The target, an IS200/IS605 family transposase from Cyanobacteriota: MKYSLNKGRSCVYKISLHLVFVTKYRKCAITPEMLEVMEECMGSICEGMECQLEEFNGEADHVHLLVDLSPKVAPSVLVNSLKSVSSRKMRQQFGKHLSQFYWGKPQFWSKAYCAVSTGGAPMRVVKRYIQNQDTPLAPPNHRFGRGMRG

The starting antibody Fv: VH: EVQLVESGGGVVQPGRSLRLSCAASGFTFGNARMHWVRQAPGKGLEWVAVISTYSTLTYYADSVKGRFTISRDNSKSTLYLQMNNLRAEDTAVYYCARQERNYGYGFTRTANYLDYWGQGTLVTVSS VL: QSVLTQPPSVSAAPGQKVTISCSGSSSKLRIRRMSWYQQLPGTAPKLLIYDNNKRPSGIPDRFSGSKSGTSATLGITGLQTGDEADYYCGTYDASTSSIVFGGGTKLTVL

In silico complex, binder last:
């Protein structure tokens, strides 16, 4: 179904997106202090692109965003900006902390991301995507025994 | 219930310093961003400063930047404003105000508004 | 440097309706959410409306908010003498984590 939001020559859609970003290698690198800085950073990026960050939350290895997307902005453009700018901000401000996970390399987010419209998929689909990401580093099924802790 | 009680206001000479406190109760202080907002006599509201829950983010209005320092002690549920090199135009009632998280879709976000305010403490800067 | 403009005063008789406008020139106001604060004489501000049109618990439904483009409106119906106060609009600026306030509107109930 198509929606008309404002006056003008064409119908304009308003899209709310659920976004999930997972840390590279699913490292538990995110602290509460980092989440404060991320929320502000991502909110500012959204506002600068005429989008609105509606909700933000995170765990040690991922973040969830709910974003009202401007019809003028491609979702991929917004996601690229959110990931690249926030990654640089995290390395700038928390670089010493992050070196224990990424050895100073310019890595933070996994290349993949989940984007789901609120009209398309429920939160169950988003949660399943998170659960299907890279597993922790423990190798539970290694045959030579080195994956066992004790 | 939620309470915010400011203290430390008074009459001071220009160029001097003053430290304001805001005692918080009735909520988990460490879950909220905290603000100072001031109101000169007969004038409107002017935002002054904000501090995040872990103190990793602080911002100031241009009119006070470099002179005022916002801080907090989460173990005492107390917000502070250190005001140095005070000027006559700093004369105002100073309010502390809370910016707590909204809860909605199972996600949370810092609110876009100030939901609770203290009653204020008067600072008068005059010779 | 957003400026929110409100009329300096409005007045109406008890039982009537009044609206208070709040507008700004920044295009970012189209997407920002507006809040409204009531300041009764001699008291601190109190949150009245958030997210453009939502009321906190305890605020009667005769207070309403709306927003269109860069303009917001606070509506008050069934005016009471106890509504005599200053009213401020406010919006959140994500780049500075600050609240930008309007200049305020004094409501007089005759």
């Amino acid at each position: 179904m198509k929606y008309s939001l404002n006056k003008g020559r064409s119908c304009v859609y308003k899209i709310s997106l659920h976004l999930v970003f997972v840390t590279k290698y699913r490292k538990c690198a995110i602290t509460p202090e980092m989440l404060e800085v991320m929320e502000e950073c991502m909110g500012s990026i959204c506002e600068g692109m005429e989008c609105q960050l509606e909700e933000f939350n995170g765990e040690a290895d991922h973040v969830h965003l709910l974003v009202d997307l401007s019809p003028k902005v491609a979702p991929s453009v917004l996601v690229n900006s959110l990931k690249s700018v926030s990654s640089r901000k995290m390395r700038q401000q928390f670089g010493k902390h992050l070196s224990q996970f990424y050895w100073g390399k310019p890595q933070f987010w996994s290349k993949a991301y989940c984007a789901v419209s609120t009209g398309g998929a429920p939160m169950r689909v988003v949660k399943r995507y998170i659960q299907n990401q890279d597993t922790p580093l423990a190798p539970p099924n290694h045959r030579f025994g080195r994956g066992m802790r004790g | 219930e939620v309470q915010l009680v400011e203290s430390g206001g008074g009459v001071v000479q220009p160029g001097r310093s003053l430290r304001l406190s805001c005692a918080a109760s009735g909520f988990t202080f460490g879950n909220a961003r905290m603000h100072w907002v001031r109101q000169a006599p007969g004038k409107g509201l002017e935002w002054v400063a904000v501090i995040s829950t872990y103190s990793t983010l602080t911002y100031y209005a241009d009119s006070v930047k470099g002179r005022f320092t916002i801080s907090r002690d989460n173990s005492k549920s107390t917000l502070y404003l250190q005001m140095n090199n005070l000027r006559a135009e700093d004369t105002a009632v100073y309010y502390c105000a809370r910016q707590e998280r909204n809860y909605g879709y199972g996600f949370t976000r810092t609110a876009n508004y100030l939901d609770y305010w203290g009653q204020g403490t008067l600072v008068t800067v005059s010779s | 440097q957003s400026v929110l403009t409100q009329p300096p005063s409005v007045s109406a008789a008890p039982g009537q309706k009044v609206t208070i406008s709040c507008s700004g020139s920044s295009s970012k106001l189209r997407i920002r959410r507006m809040s409204w604060y009531q300041q009764l004489p001699g008291t601190a501000p109190k949150l009245l409306i958030y997210d453009n049109n939502k009321r906190p618990s305890g605020i009667p439904d005769r207070f309403s908010g709306s927003k269109s483009g860069t303009s917001a409106t606070l509506g008050i119906t069934g005016l009471q003498t106890g509504d005599e106060a200053d009213y401020y609009c406010g919006t959140y600026d994500a780049s500075t984590s600050s609240i930008v306030f309007g200049g305020g509107t004094k409501l007089t109930v005759l």

The site is an acidic face formed by a helix, bearing Glu33, Glu36, Glu39, Glu40 and Glu47, and a neighboring strand with Glu54 and Glu55. Antibody residues are prefixed H: (heavy) or L: (light) and numbered sequentially along each chain; unprefixed residues are the target's. All structures and binding effects here are computed, not measured, and may be mistaken.

Q: H:Thr56 packs against Glu33 and hydrogen-bonds to Glu36, while L:Asp93 sits near the like-charged Glu47. How does H:Thr56Asn + L:Asp93Glu change affinity?

A: It probably lowers it, so the starting design stays. H:Asn56 keeps the Glu36 bond but trades packing for a bond to Glu33's backbone, and L:Glu93 only grazes Glu47. The lost packing may be the cost.

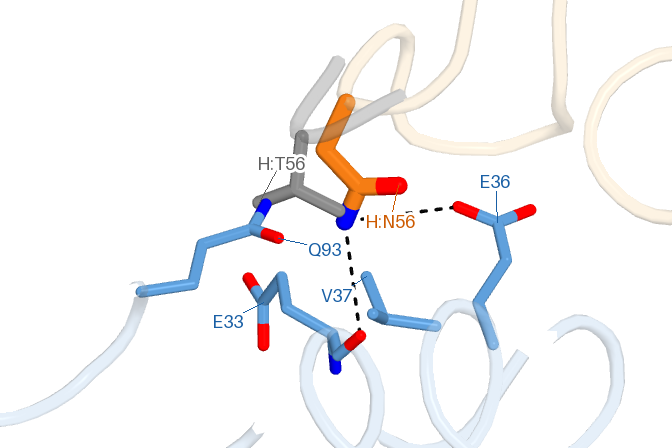
H:Thr56Asn near Glu33 and Glu36, with the old side chain gray, the new one orange and target residues blue. Here and below, any dashes link polar atoms that lie close in one sampled model; only those that persist from model to model count as bonds in the text.

Q: H:Tyr54 rests on Pro32, Glu33 and Glu36, beside H:Thr56; L:Asp93 and L:Ser95 lie near Glu47. Should H:Tyr54Phe + H:Thr56Pro + L:Asp93Thr + L:Ser95Thr strengthen or weaken binding?

A: It is predicted to weaken it greatly and is dropped. The antibody cannot be placed reliably, leaving no contacts to interpret. Proline might distort CDR-H2, but that is conjecture.

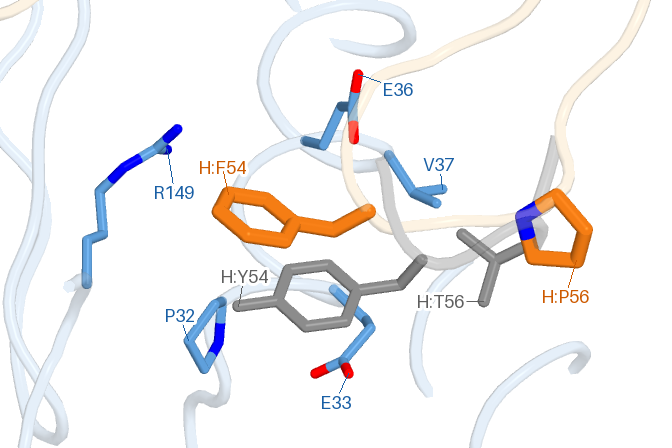
H:Tyr54Phe + H:Thr56Pro near Pro32, Glu33 and Glu36.

Q: H:Thr110 hydrogen-bonds to Glu39, H:Asn112 brushes Gln52, L:Arg30 has no stable partner, and L:Ile31 lies against Glu47 and Glu50. What does H:Thr110Leu + H:Asn112Arg + L:Arg30Gln + L:Ile31Arg do to affinity?

A: It raises predicted affinity, and this variant becomes the best design so far. L:Arg31 forms a salt bridge with Asp68 and bonds to Glu50's backbone. H:Arg112 pairs with Glu54 and bonds to Gln52 and Leu53's backbone. H:Leu110 gives up the Glu39 bonds, and L:Gln30 stays free. Well-placed positive charge plausibly outweighs the loss, though no single replacement can be credited.

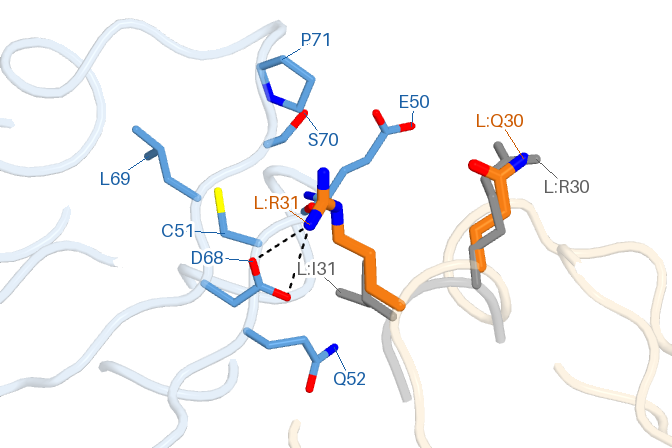
L:Ile31Arg + L:Arg30Gln, with Glu50, Asp68 and Ser70.

Q: H:Thr56 still bonds to Glu36, and H:Leu57 covers Glu36, Val37 and Glu40. How does affinity respond to H:Thr56Val + H:Leu57Val?

A: It probably rises, and both valines are carried forward. H:Val56 loses the hydrogen bond but packs against Glu33, Glu36 and Val37, while H:Val57 retains Val37 and Glu40. Val37 and the glutamates' carbon stems apparently suit compact nonpolar groups.

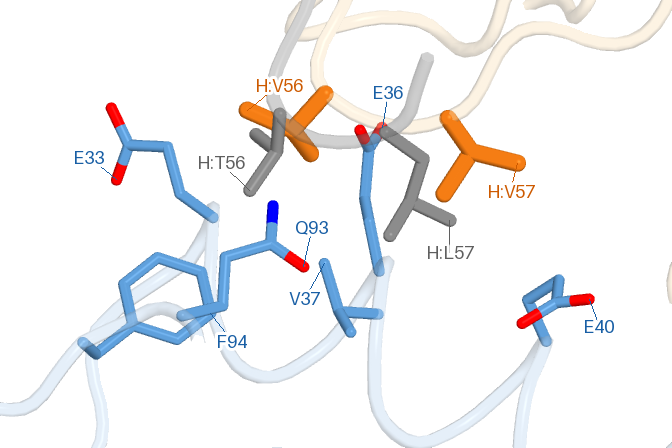
H:Thr56Val + H:Leu57Val beside Glu33, Glu36, Val37 and Glu40.

Q: H:Val56 now lies along the helix, and H:Arg112 bonds to Leu53's backbone. Does H:Val56Ala + H:Arg112Phe strengthen or weaken binding?

A: Neither; predicted binding stays about the same, and the variant is not adopted. H:Ala56 keeps Glu33 and makes a backbone bond to Glu36, while H:Phe112 skims the strand. A new salt bridge from H:Arg33 to Glu39 may offset the losses.

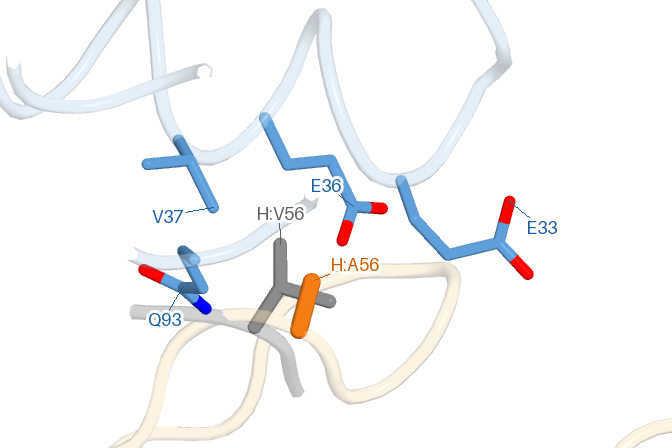
H:Val56Ala near Glu33, Glu36 and Val37.

Q: H:Leu110 hardly reaches Glu39, and L:Arg31 pairs with Asp68 and packs against Ser70. What does H:Leu110Arg + L:Arg31Met do to affinity?

A: It sharply reduces predicted affinity and is discarded. H:Arg110 gains a salt bridge with Glu39, but L:Met31 holds nothing steadily. The location of a charge seems to matter, since the new pairing does not make up for the old.

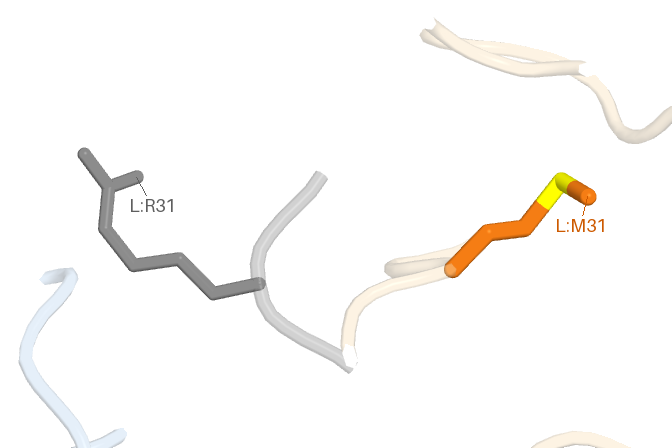
L:Arg31Met, with the old binder laid onto the new pose and no target residue close enough to draw.

Q: H:Arg33 grazes Glu36 and Glu40, H:Val56 packs on the helix, H:Tyr105 has no steady contact, and L:Arg32 pairs with Glu47. How does H:Arg33Gly + H:Val56Arg + H:Tyr105Ala + L:Arg32Ser change affinity?

A: It probably lowers it a great deal, so none of these is kept. H:Arg56 retains the packing and reaches Phe94, yet forms no salt bridge. H:Gly33 and H:Ala105 are disengaged, and L:Ser32 merely brushes Gln52. Losing the Glu47 pairing is a likely contributor.

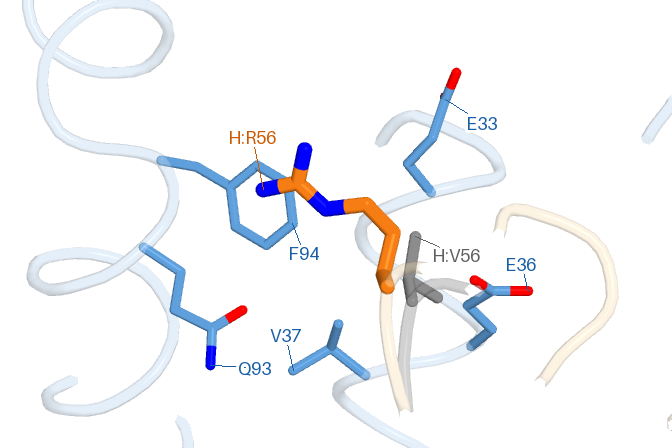
H:Val56Arg among Glu33, Glu36, Val37 and Phe94.

Q: H:Tyr54 covers Pro32, Glu33 and Glu36, and H:Thr108 bonds to Phe56's backbone. Is H:Tyr54Leu + H:Thr108Ser expected to strengthen or weaken binding?

A: It is expected to strengthen it, making this the best design so far. H:Leu54 preserves tyrosine's contacts, so the ring appears unnecessary. H:Ser108 keeps the main-chain bond with Phe56 and adds one to Asn57, and L:Ala94's backbone now bonds to Glu47. Smaller side chains may let the loops settle more closely.

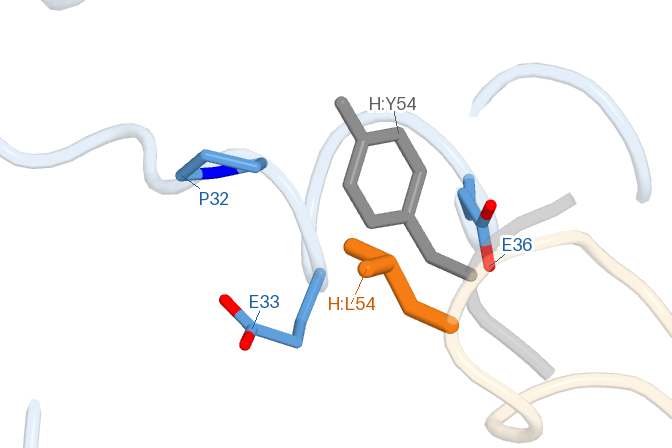
H:Tyr54Leu against Pro32, Glu33 and Glu36.

Q: In CDR-H3, H:Arg101 pairs with Glu39 and H:Arg109 with Glu55, H:Ser108 holds the strand, and H:Tyr103 is free. What does H:Arg101Tyr + H:Tyr103Ala + H:Ser108Leu + H:Arg109Thr do to affinity?

A: It reduces predicted affinity and is set aside. H:Tyr101 and H:Thr109 touch the same glutamates without salt bridges, H:Ala103 stays free, and H:Leu108 leaves the strand for Met148. Weaker charge pairing and lost backbone bonds could both contribute.

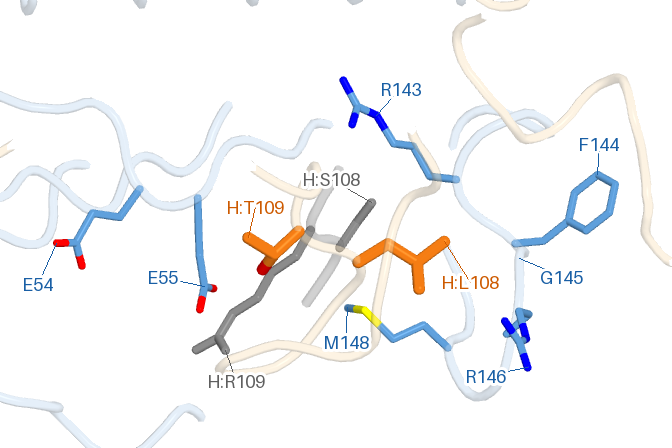
H:Ser108Leu + H:Arg109Thr, with Glu54, Glu55 and Met148.

Q: H:Gly30 has no partner, H:Val57 meets Val37 and Glu40, H:Tyr105 now touches Gln131, and H:Arg112 bonds to Leu53. How does H:Gly30Ser + H:Val57Leu + H:Tyr105Phe + H:Arg112Gln affect affinity?

A: It probably lowers it steeply, and the best design so far stands. H:Ser30 stays free, H:Leu57 packs as valine did, H:Phe105 leaves Gln131, and H:Gln112 loses the Leu53 bond. These changes hardly explain so large a drop, since the variant with H:Phe112 also lacked that bond.

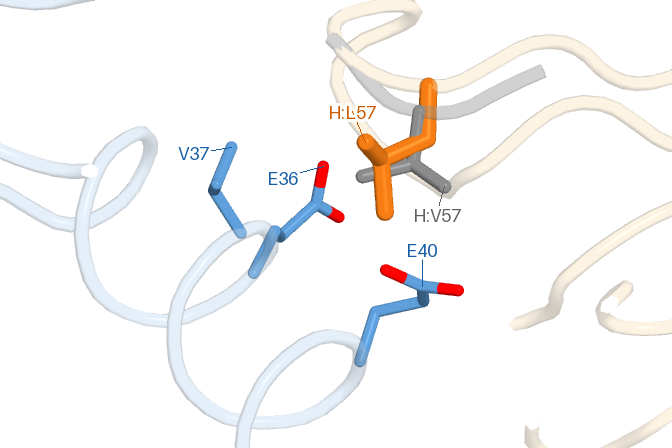
H:Val57Leu beside Glu36, Val37 and Glu40.

Q: H:Ser108 and H:Arg112 bond to the strand, L:Arg32 pairs with Glu47, and L:Ala94 touches Gly43 and Glu47. Will H:Ser108Leu + H:Arg112Lys + L:Arg32Asn + L:Ala94Gln strengthen or weaken binding?

A: It is predicted to weaken it greatly and is rejected. H:Leu108 keeps Phe56 but loses Asn57, H:Lys112 bonds to Gln52 and Leu53, and L:Gln94 adds packing against Glu47. L:Asn32 hydrogen-bonds to Glu47 and Gln52, but neutral bonds may be a poor substitute for its salt bridge.

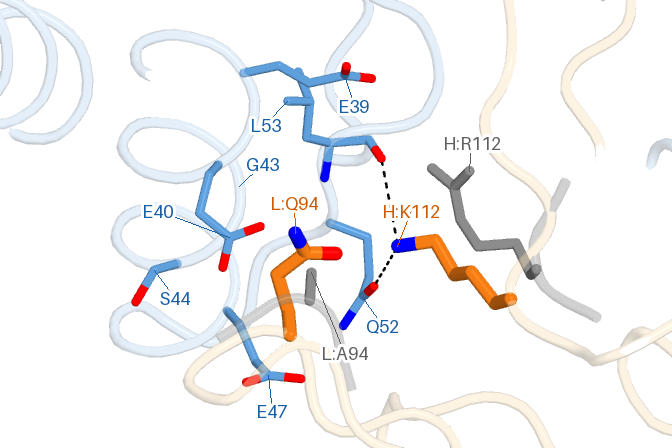
L:Ala94Gln + H:Arg112Lys near Gly43, Glu47, Gln52 and Leu53.

Q: H:Leu54 rests on Pro32, Glu33 and Glu36, and L:Ala94 on Gly43. What does H:Leu54Tyr + L:Ala94His do to affinity?

A: It reduces predicted affinity, so neither is retained. Both rings preserve the local contacts, and L:His94 also packs against Glu47, but H:Tyr59 loses its hydrogen bond and packing with Glu40. The extra bulk may disturb the fit along the helix.

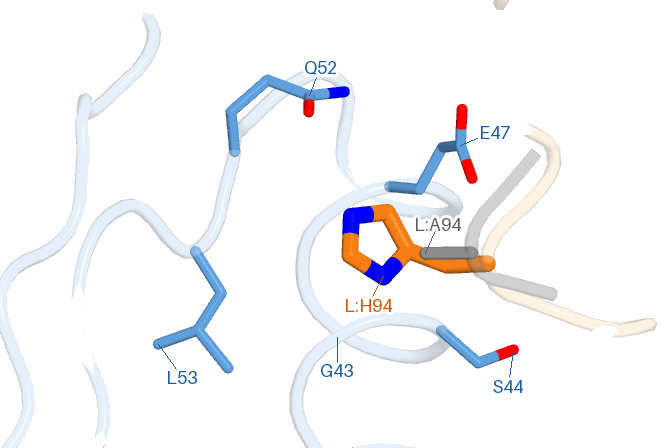
L:Ala94His near Gly43, Ser44 and Glu47.

Q: H:Arg109 forms a salt bridge with Glu55, as L:Arg32 does with Glu47. How does H:Arg109Lys + L:Arg32Gly change affinity?

A: It probably lowers it markedly, and the arginines stay. H:Lys109 keeps the charge yet only packs against Glu55, and L:Gly32 contacts nothing steadily. Every variant replacing L:Arg32 has fared much worse, which suggests it matters, though it never changes alone.

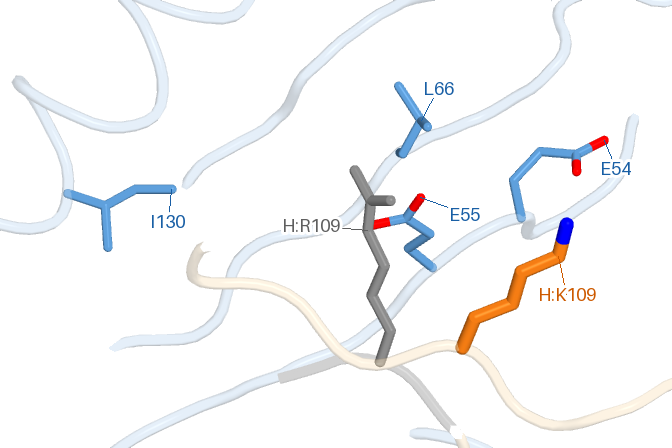
H:Arg109Lys beside Glu54 and Glu55.

Q: H:Leu54 packs near Pro32, and H:Val57 against Val37 and Glu40. Should H:Leu54Phe + H:Val57Ala strengthen or weaken binding?

A: It is predicted to weaken it substantially and is dropped. H:Phe54 keeps leucine's contacts, but H:Ala57 loses Val37, scarcely reaches Glu40, and the antibody shifts. Alanine is probably too short to support the loop here.

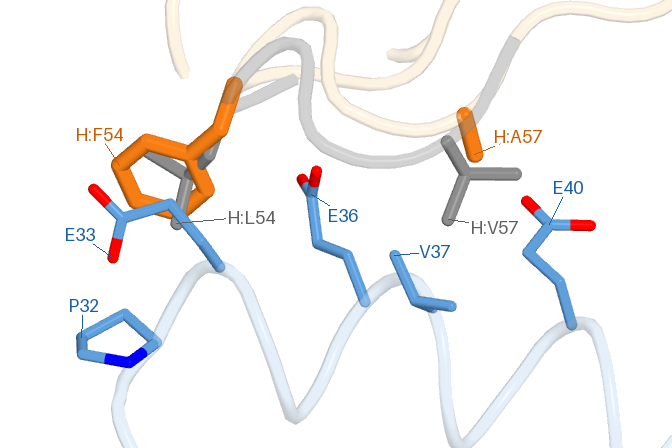
H:Leu54Phe + H:Val57Ala along Pro32, Glu33, Glu36, Val37 and Glu40.

Q: H:Arg112 bonds to Leu53's backbone, and L:Arg31 pairs with Asp68. What does H:Arg112Leu + L:Arg31Ile do to affinity?

A: It cuts predicted affinity heavily and is not kept. H:Leu112 only brushes Gln52 and L:Ile31 disengages. The antibody moves, breaking the links from L:Arg32 to Glu47 and from H:Tyr59 to Glu40. Together with the L:Met31 result, this suggests that L:Arg31 anchors the light chain.

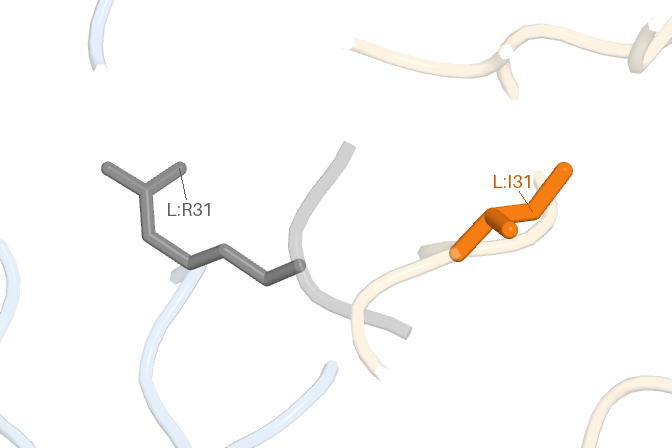
L:Arg31Ile, with the old binder laid onto the new pose and no target residue within drawing range.

The best design overall carries H:Tyr54Leu + H:Thr56Val + H:Leu57Val + H:Thr108Ser + H:Thr110Leu + H:Asn112Arg + L:Arg30Gln + L:Ile31Arg. It is predicted to bind far better than the start, with a confidently modelled interface.

Its sequence: VH: EVQLVESGGGVVQPGRSLRLSCAASGFTFGNARMHWVRQAPGKGLEWVAVISTLSVVTYYADSVKGRFTISRDNSKSTLYLQMNNLRAEDTAVYYCARQERNYGYGFSRLARYLDYWGQGTLVTVSS VL: QSVLTQPPSVSAAPGQKVTISCSGSSSKLQRRRMSWYQQLPGTAPKLLIYDNNKRPSGIPDRFSGSKSGTSATLGITGLQTGDEADYYCGTYDASTSSIVFGGGTKLTVL

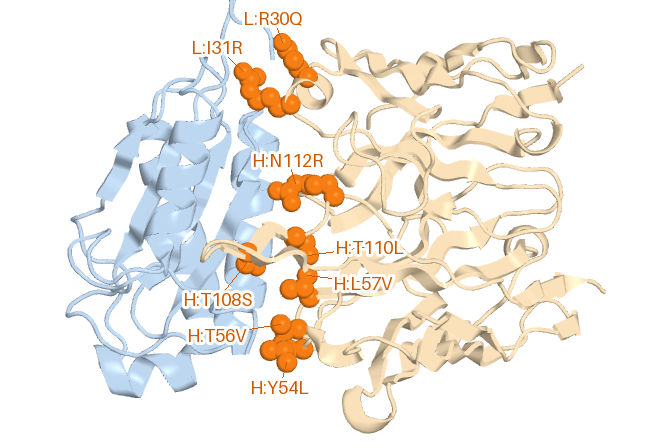
The final complex, with the target pale blue, the binder pale orange and side chains that differ from the start as orange spheres.

What does this target want? The predictions favor arginines placed against particular carboxylates, most clearly L:Arg31 at Asp68 and L:Arg32 at Glu47, supported by L:Arg33 at Glu54, H:Arg101 at Glu39 and H:Arg109 at Glu55. Along the helix they favor modest nonpolar side chains, H:Leu54, H:Val56 and H:Val57, with H:Ser52 and H:Thr53 hydrogen-bonding to Glu36 and H:Tyr59 to Glu40. At the strand they favor a small H:Ser108 bonding through its backbone, while H:Arg112 appears less essential.

They disfavor neutralizing L:Arg31 or L:Arg32, even with a new arginine elsewhere, as well as shrinking H:Val57 to alanine or adding bulk at H:Leu54, H:Ser108 or L:Ala94. Because replacements always came in groups, these preferences for individual positions remain inferences.